A binder for this site on autophagy-related protein 8 has to solve a mixed chemical problem. The surface combines an exposed strand edge, nonpolar side chains and many lysines and arginines, so a partner must cover greasy patches without leaving charges or backbone groups unsatisfied. All structures and binding outcomes here come from computation, not experiment.

The target sequence is: MRSKFKDEHPFEKRKAEAERIRQKYNDRIPVICEKVEKSDIATIDKKKYLVPADLTVGQFVYVIRKRIKLSPEKAIFIFVDEVLPPTAALMSSIYEEHKDEDGFLYITYSGENTFGEAL

The starting binder, a nanobody, is: QVKLEESGGGSVQAGGSLRLSCAASGHISSNYAMGWFRQVPGKEREGVARISNSDGRTWYADSVRDRFTISQDNAKNTVYLQMNSLKLEDTAIYYCTLEEPPEDKDWVLAPVWGQGTQVTVSS

Folding the sequences together gives this model.
Amino acid sequence: MRSKFKDEHPFEKRKAEAERIRQKYNDRIPVICEKVEKSDIATIDKKKYLVPADLTVGQFVYVIRKRIKLSPEKAIFIFVDEVLPPTAALMSSIYEEHKDEDGFLYITYSGENTFGEAL
Amino acid sequence: QVKLEESGGGSVQAGGSLRLSCAASGHISSNYAMGWFRQVPGKEREGVARISNSDGRTWYADSVRDRFTISQDNAKNTVYLQMNSLKLEDTAIYYCTLEEPPEDKDWVLAPVWGQGTQVTVSS
Repeated sequence: MRSKFKDEHPFEKRKAEAERIRQKYNDRIPVICEKVEKSDIATIDKKKYLVPADLTVGQFVYVIRKRIKLSPEKAIFIFVDEVLPPTAALMSSIYEEHKDEDGFLYITYSGENTFGEAL
Repeated sequence: QVKLEESGGGSVQAGGSLRLSCAASGHISSNYAMGWFRQVPGKEREGVARISNSDGRTWYADSVRDRFTISQDNAKNTVYLQMNSLKLEDTAIYYCTLEEPPEDKDWVLAPVWGQGTQVTVSS
């Protein structure tokens, strides 16, 4: 699954943006959050997020649920490098392990607990 | 970085009262909202009360309306939750939250959450 954000923006532009925003919000993590293309879950309206370093993965999922107005009974899953991260993990820990060379952390979400089909 | 410090939780008998406090420190924009969520183990977090620092507008969940009052001391970046006529179902971990609008509308700033304070109501 290739990020649409990476397709739409050259590496140098993405890296410059991540550096700029981290200088402005130095206590936050820059995240790109996008829907897995084939999932039937609602598409989020904003893809760029600044998250506190001590926010957990589970708390970030709550942010996404609220933004897409997902009904409480419906499931949502997030993926980092095609793997489900632990809900208790800190976003800062995920960032250090999985950040892209451009300085963003890339996350996808889906209504299914299996990382998506073919692209 | 923004930090939230909660206090005032504890145990109380049904019908009693507690007052929660949450102080925000660090770099905070001039326009923000603070509030409280609560979580009963095994259930989703529920919004309880919210206040905007700029105009003092409040919001309350229906389950707490007329029993809980949120207030603020903007000089100290502190909010208070006065909880009266407490019921068994008010037992939960209460989390302070702070929400800021981003300067750049293309970004979303995720809320800051406190560590939570336990409120236990017994019969």

Residues are numbered sequentially along each chain, not by an antibody scheme. The binder's CDR3 loop pairs with the target's strand at Lys48 and Leu50. Each mutant is compared with the reference, the best binder so far.

The first mutant combines S29L, at a CDR1 position with no steady contact, and L109F, where leucine rests on the target's Tyr25, Arg28 and Leu50. The pair likely makes the binder neither tighter nor looser, and is not kept. Phe109 meets the same partners, suggesting room for a ring, while binder Asp104 gains bonds to target Lys24 and Tyr25.

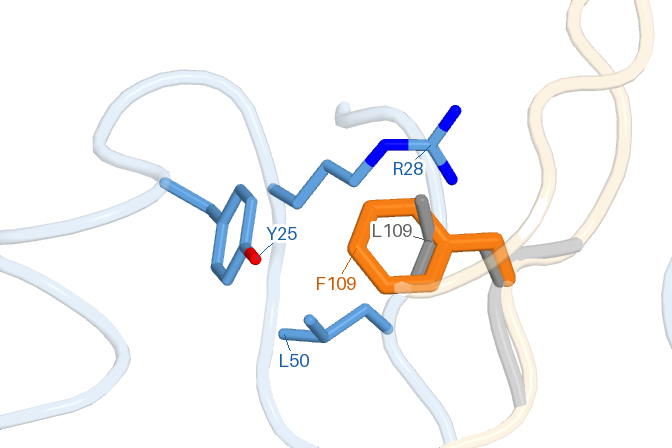
L109F beside target Tyr25, Arg28 and Leu50, with the old side chain gray, the new one orange and the target blue. Here and below, any dashes link polar atoms that lie close in one sampled model; the description keeps to bonds found in a majority of the models.

Next come E103N, D106N, L109I and A110L. Binder Glu103 and Asp106 form salt bridges with target Lys24 and Lys48, and Ala110, next to Leu109, hydrogen-bonds through its backbone to target Arg28 and Leu50. This sequence is predicted to bind more loosely. Leu110 reaches more nonpolar surface, but both bridges and its Arg28 bond vanish, and Ile109 keeps only Tyr25. The losses probably outweigh the added packing.

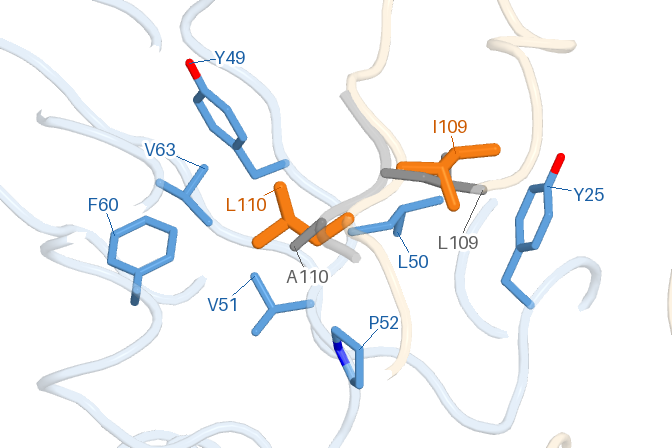
A110L and L109I near target Tyr25, Leu50, Val51 and Val63.

E100D shortens a glutamate that pairs with target Arg28, and L109Y replaces the leucine lying against that arginine. Together they yield a looser predicted binder. Asp100 hardly reaches Arg28, and Tyr109 keeps only target Tyr25 and Leu50, so weaker engagement of the arginine may be the cost.

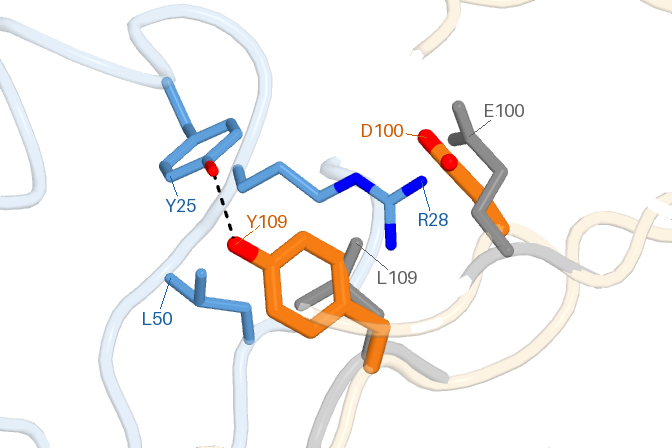
L109Y and E100D with target Tyr25, Arg28 and Leu50.

E100Q and L109F revisit those positions, joined by P101V, where proline has no steady contact, and K105R, where the backbone bonds to target Lys46. These edits likely make the binder tighter, and all four enter the reference. Gln100 gives up the salt bridge, which therefore seems dispensable, while Arg105 and Phe109 preserve the old contacts. Binder Asp104 adds target Ile21, Lys24 and Tyr25, perhaps reflecting a better-seated loop, but no single edit can take credit.

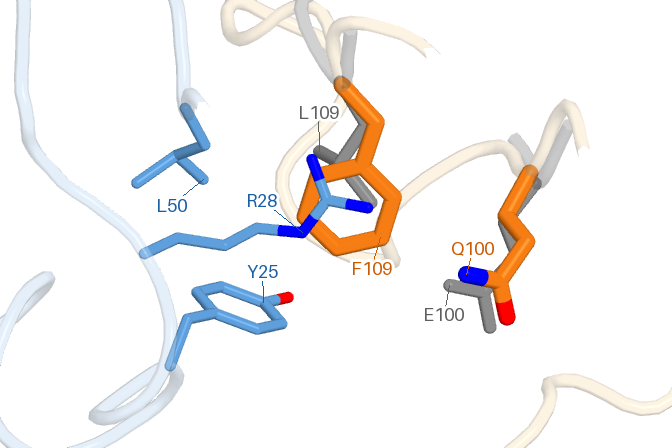
L109F and E100Q with target Tyr25, Arg28 and Leu50.

F109Y adds a hydroxyl to the ring on target Tyr25, Arg28 and Leu50, while P111W enlarges a proline near target Val63. The sequence is predicted to bind much more loosely. No reliable pose emerges, so crowding by the larger side chains is only a guess.

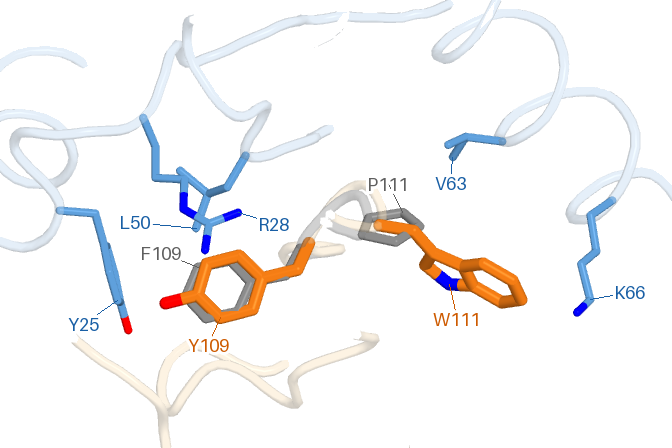
F109Y and P111W with target Tyr25, Arg28, Leu50 and Val63.

S30R and Y32K put positive charges at CDR1 positions that make no steady contact. They yield a tighter predicted binder, which becomes the reference. Neither new residue settles against the target. Binder Gln100 gains a hydrogen bond to target Arg28 and Trp113 loses target Tyr62, but the contacts do not explain the improvement.

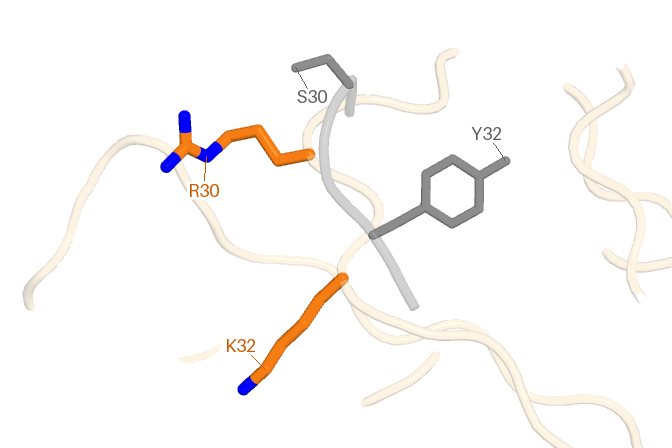
S30R and Y32K, with no target residue close enough to draw.

The next mutant carries D106Y, W107F, F109L and A110G. Binder Trp107 sits among target Ile21, Pro30, Leu50 and Phe104 and hydrogen-bonds to Glu17, while the other three hold target Lys48, Tyr25 and Leu50, respectively. The set likely makes the binder far looser. The loop slips by one residue: Tyr106 takes the tryptophan's pocket, Phe107 pairs with the strand, and Leu109 takes over from Ala110. Refilling the pocket apparently cannot compensate for the shift.

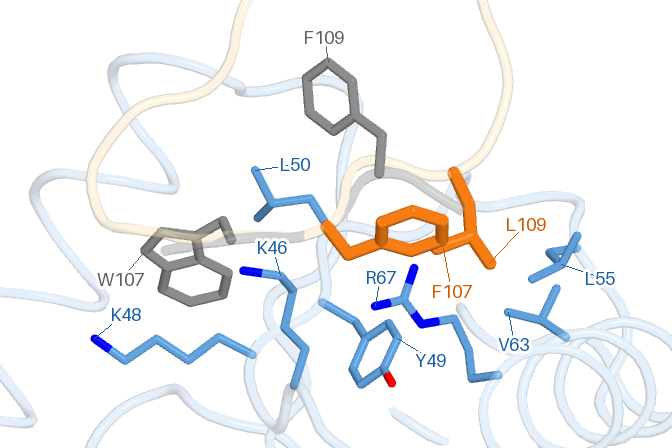
W107F and F109L among target Lys48, Tyr49, Leu50 and Arg67.

E103L and D106I substitute hydrocarbon for the acids paired with target Lys24 and Lys48. This sequence is expected to bind much more loosely. Leu103 finds no steady partner, Ile106 merely leans on Lys48, and binder Asp104 loses its bridge to target Arg20. Packing seems a poor replacement for charge pairing here.

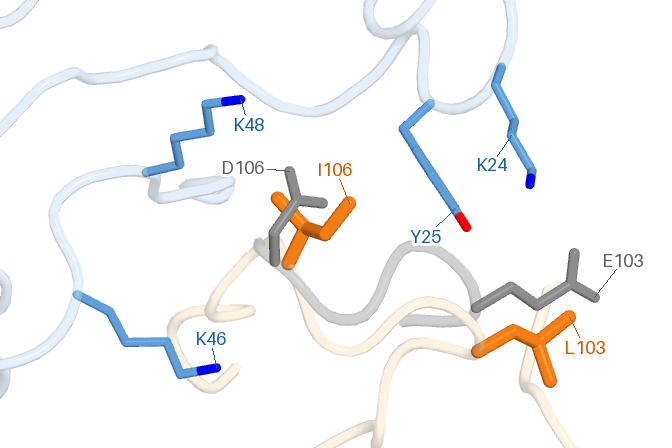
D106I and E103L near target Lys24, Tyr25, Lys46 and Lys48.

Q100G, V108F, F109N and P111I follow. Binder Gln100 and Phe109 contact target Arg28, Val108 pairs with the strand beside target Tyr49, and Pro111 grazes target Val63. The result is a far looser predicted binder. Phe108 keeps the pairing and Ile111 packs more fully, but the pose shifts, and Asn109 offers only a hydrogen bond to Arg28. Losing the ring's nonpolar cover plausibly contributes.

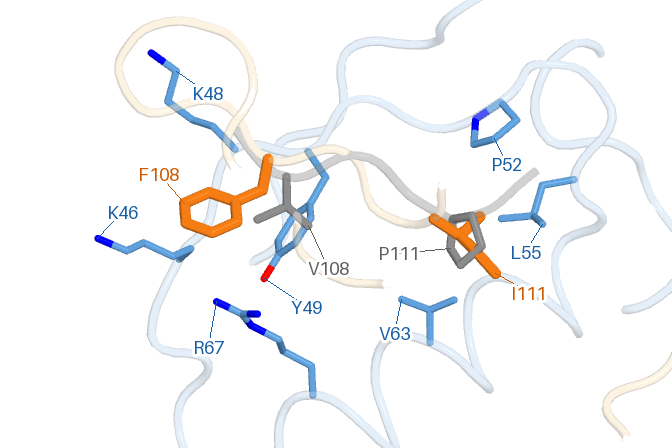
V108F and P111I near target Tyr49, Pro52, Leu55 and Val63.

W107V and F109D alter the two aromatics that contact target Leu50. They likely make the binder far looser, and no dependable pose is found. Valine would underfill the tryptophan's pocket, and aspartate would put charge against nonpolar surface.

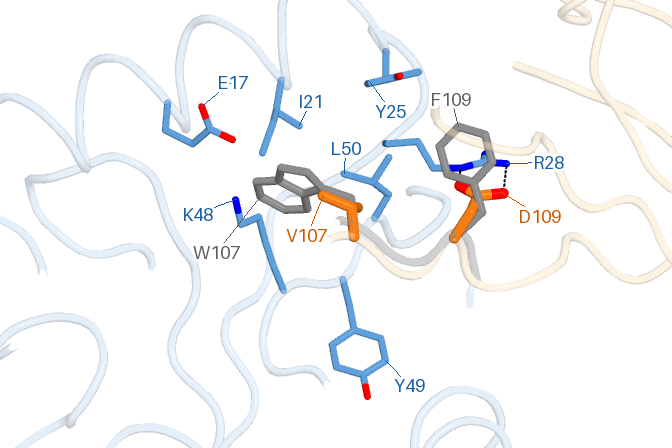
W107V and F109D with target Ile21, Tyr25, Arg28 and Leu50.

D106E, W107F, F109L and A110P return to the stretch that holds target Lys48, the pocket, Tyr25 and the strand edge. This sequence is predicted to bind much more loosely. Glu106 trades target Lys48 for Arg20, Phe107 misses Pro30 and the Glu17 hydrogen bond, and Leu109 loses Tyr25. Pro110 loses both backbone bonds; proline has no amide hydrogen to donate, which probably harms strand pairing.

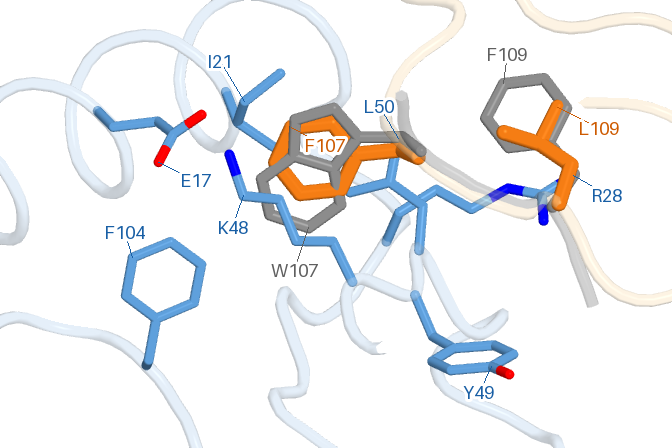
W107F and F109L among target Glu17, Ile21, Arg28, Leu50 and Phe104.

Q100A, P102A, R105W and F109E change residues touching target Arg28, Tyr25, Lys46 and Leu50, respectively. They yield a far looser predicted binder with no trustworthy pose. A charge at position 109 is again a suspect, though only one among four.

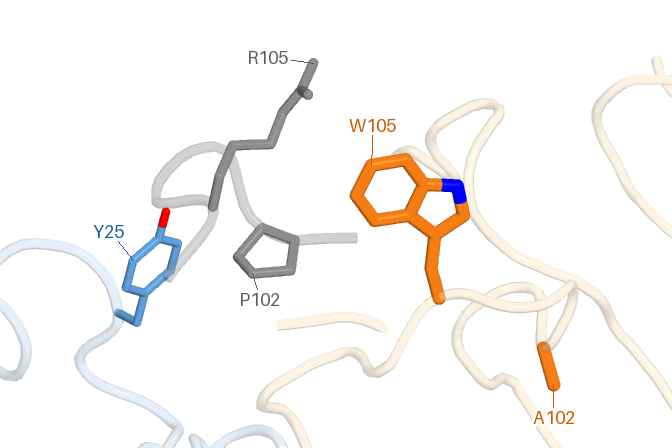
R105W and P102A near target Tyr25, with the mutant laid onto the reference pose.

In the next mutant, D104E lengthens the acid bridging target Arg20 and Lys24, R105D and D106I alter residues at target Lys46 and Lys48, and A110I enlarges the alanine against target Val51. These likely make the binder far looser. Without a credible pose, rearranged charges and added bulk cannot be told apart as causes.

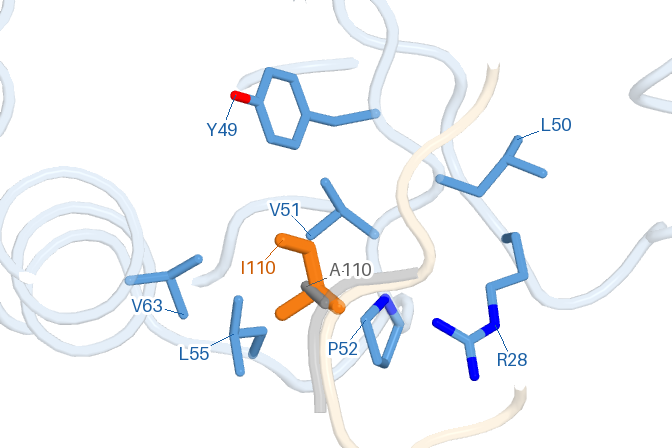
A110I near target Arg28, Leu50, Val51 and Val63.

E103G removes the side chain paired with target Lys24, and R105H changes the residue whose backbone bonds to target Lys46. The sequence is predicted to bind more loosely. His105 keeps that bond, whereas Gly103 only brushes target Tyr25, making the lost acid the likelier cause.

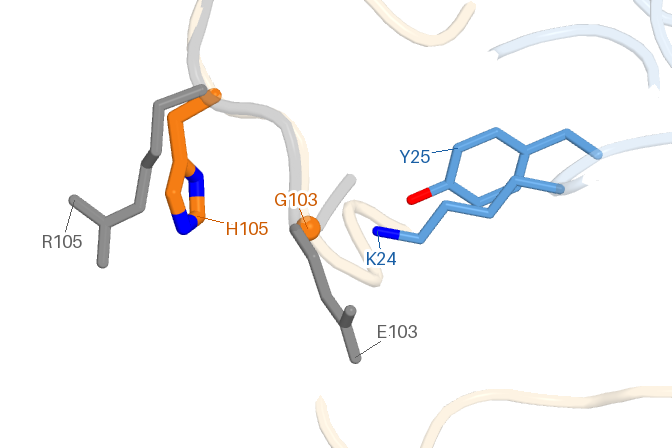
E103G and R105H near target Lys24 and Tyr25.

D104G strips the aspartate contacting target Arg20, Ile21, Lys24 and Tyr25, and R105Y again changes the residue bonded to target Lys46. The pair yields a far looser predicted binder. Tyr105 moves to Lys24 and Tyr25, but Gly104 holds nothing and binder Glu103 loses its bonds, suggesting that the aspartate helps organize this turn.

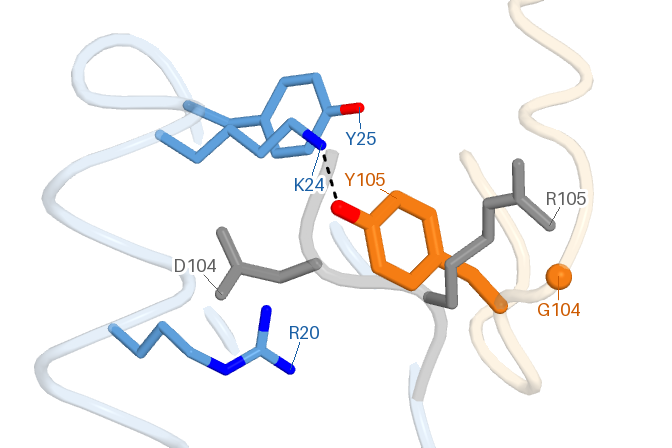
D104G and R105Y near target Arg20, Lys24 and Tyr25, with the old binder laid onto the new pose.

The best design thus carries S30R, Y32K, E100Q, P101V, K105R and L109F. It is predicted to bind far better than the start, with moderate confidence in its interface.

Its sequence is: QVKLEESGGGSVQAGGSLRLSCAASGHISRNKAMGWFRQVPGKEREGVARISNSDGRTWYADSVRDRFTISQDNAKNTVYLQMNSLKLEDTAIYYCTLEQVPEDRDWVFAPVWGQGTQVTVSS

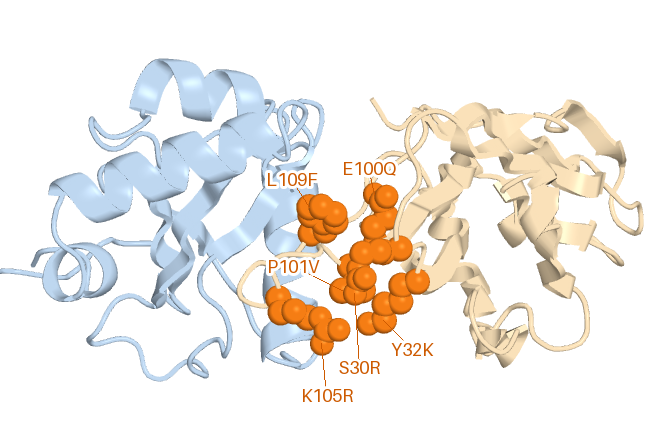
The final complex, with the target pale blue, the binder pale orange and the changed side chains as orange spheres.

For this target, the predictions favor a nonpolar core flanked by acids. Binder Trp107 fills the pocket around target Ile21, Pro30 and Phe104, and phenylalanine or leucine at binder position 109 covers target Tyr25, Arg28 and Leu50. Val108 and a small Ala110 supply backbone bonds to the target's strand. Binder Glu103, Asp104 and Asp106 answer the target's Lys24, Arg20 and Lys48. Positive residues at binder positions 30 and 32 are favored as a pair, for unclear reasons. Although edits were always tested in groups, the predictions argue against removing those acids, shrinking Trp107, putting polar or charged groups at 109, or placing proline at 110.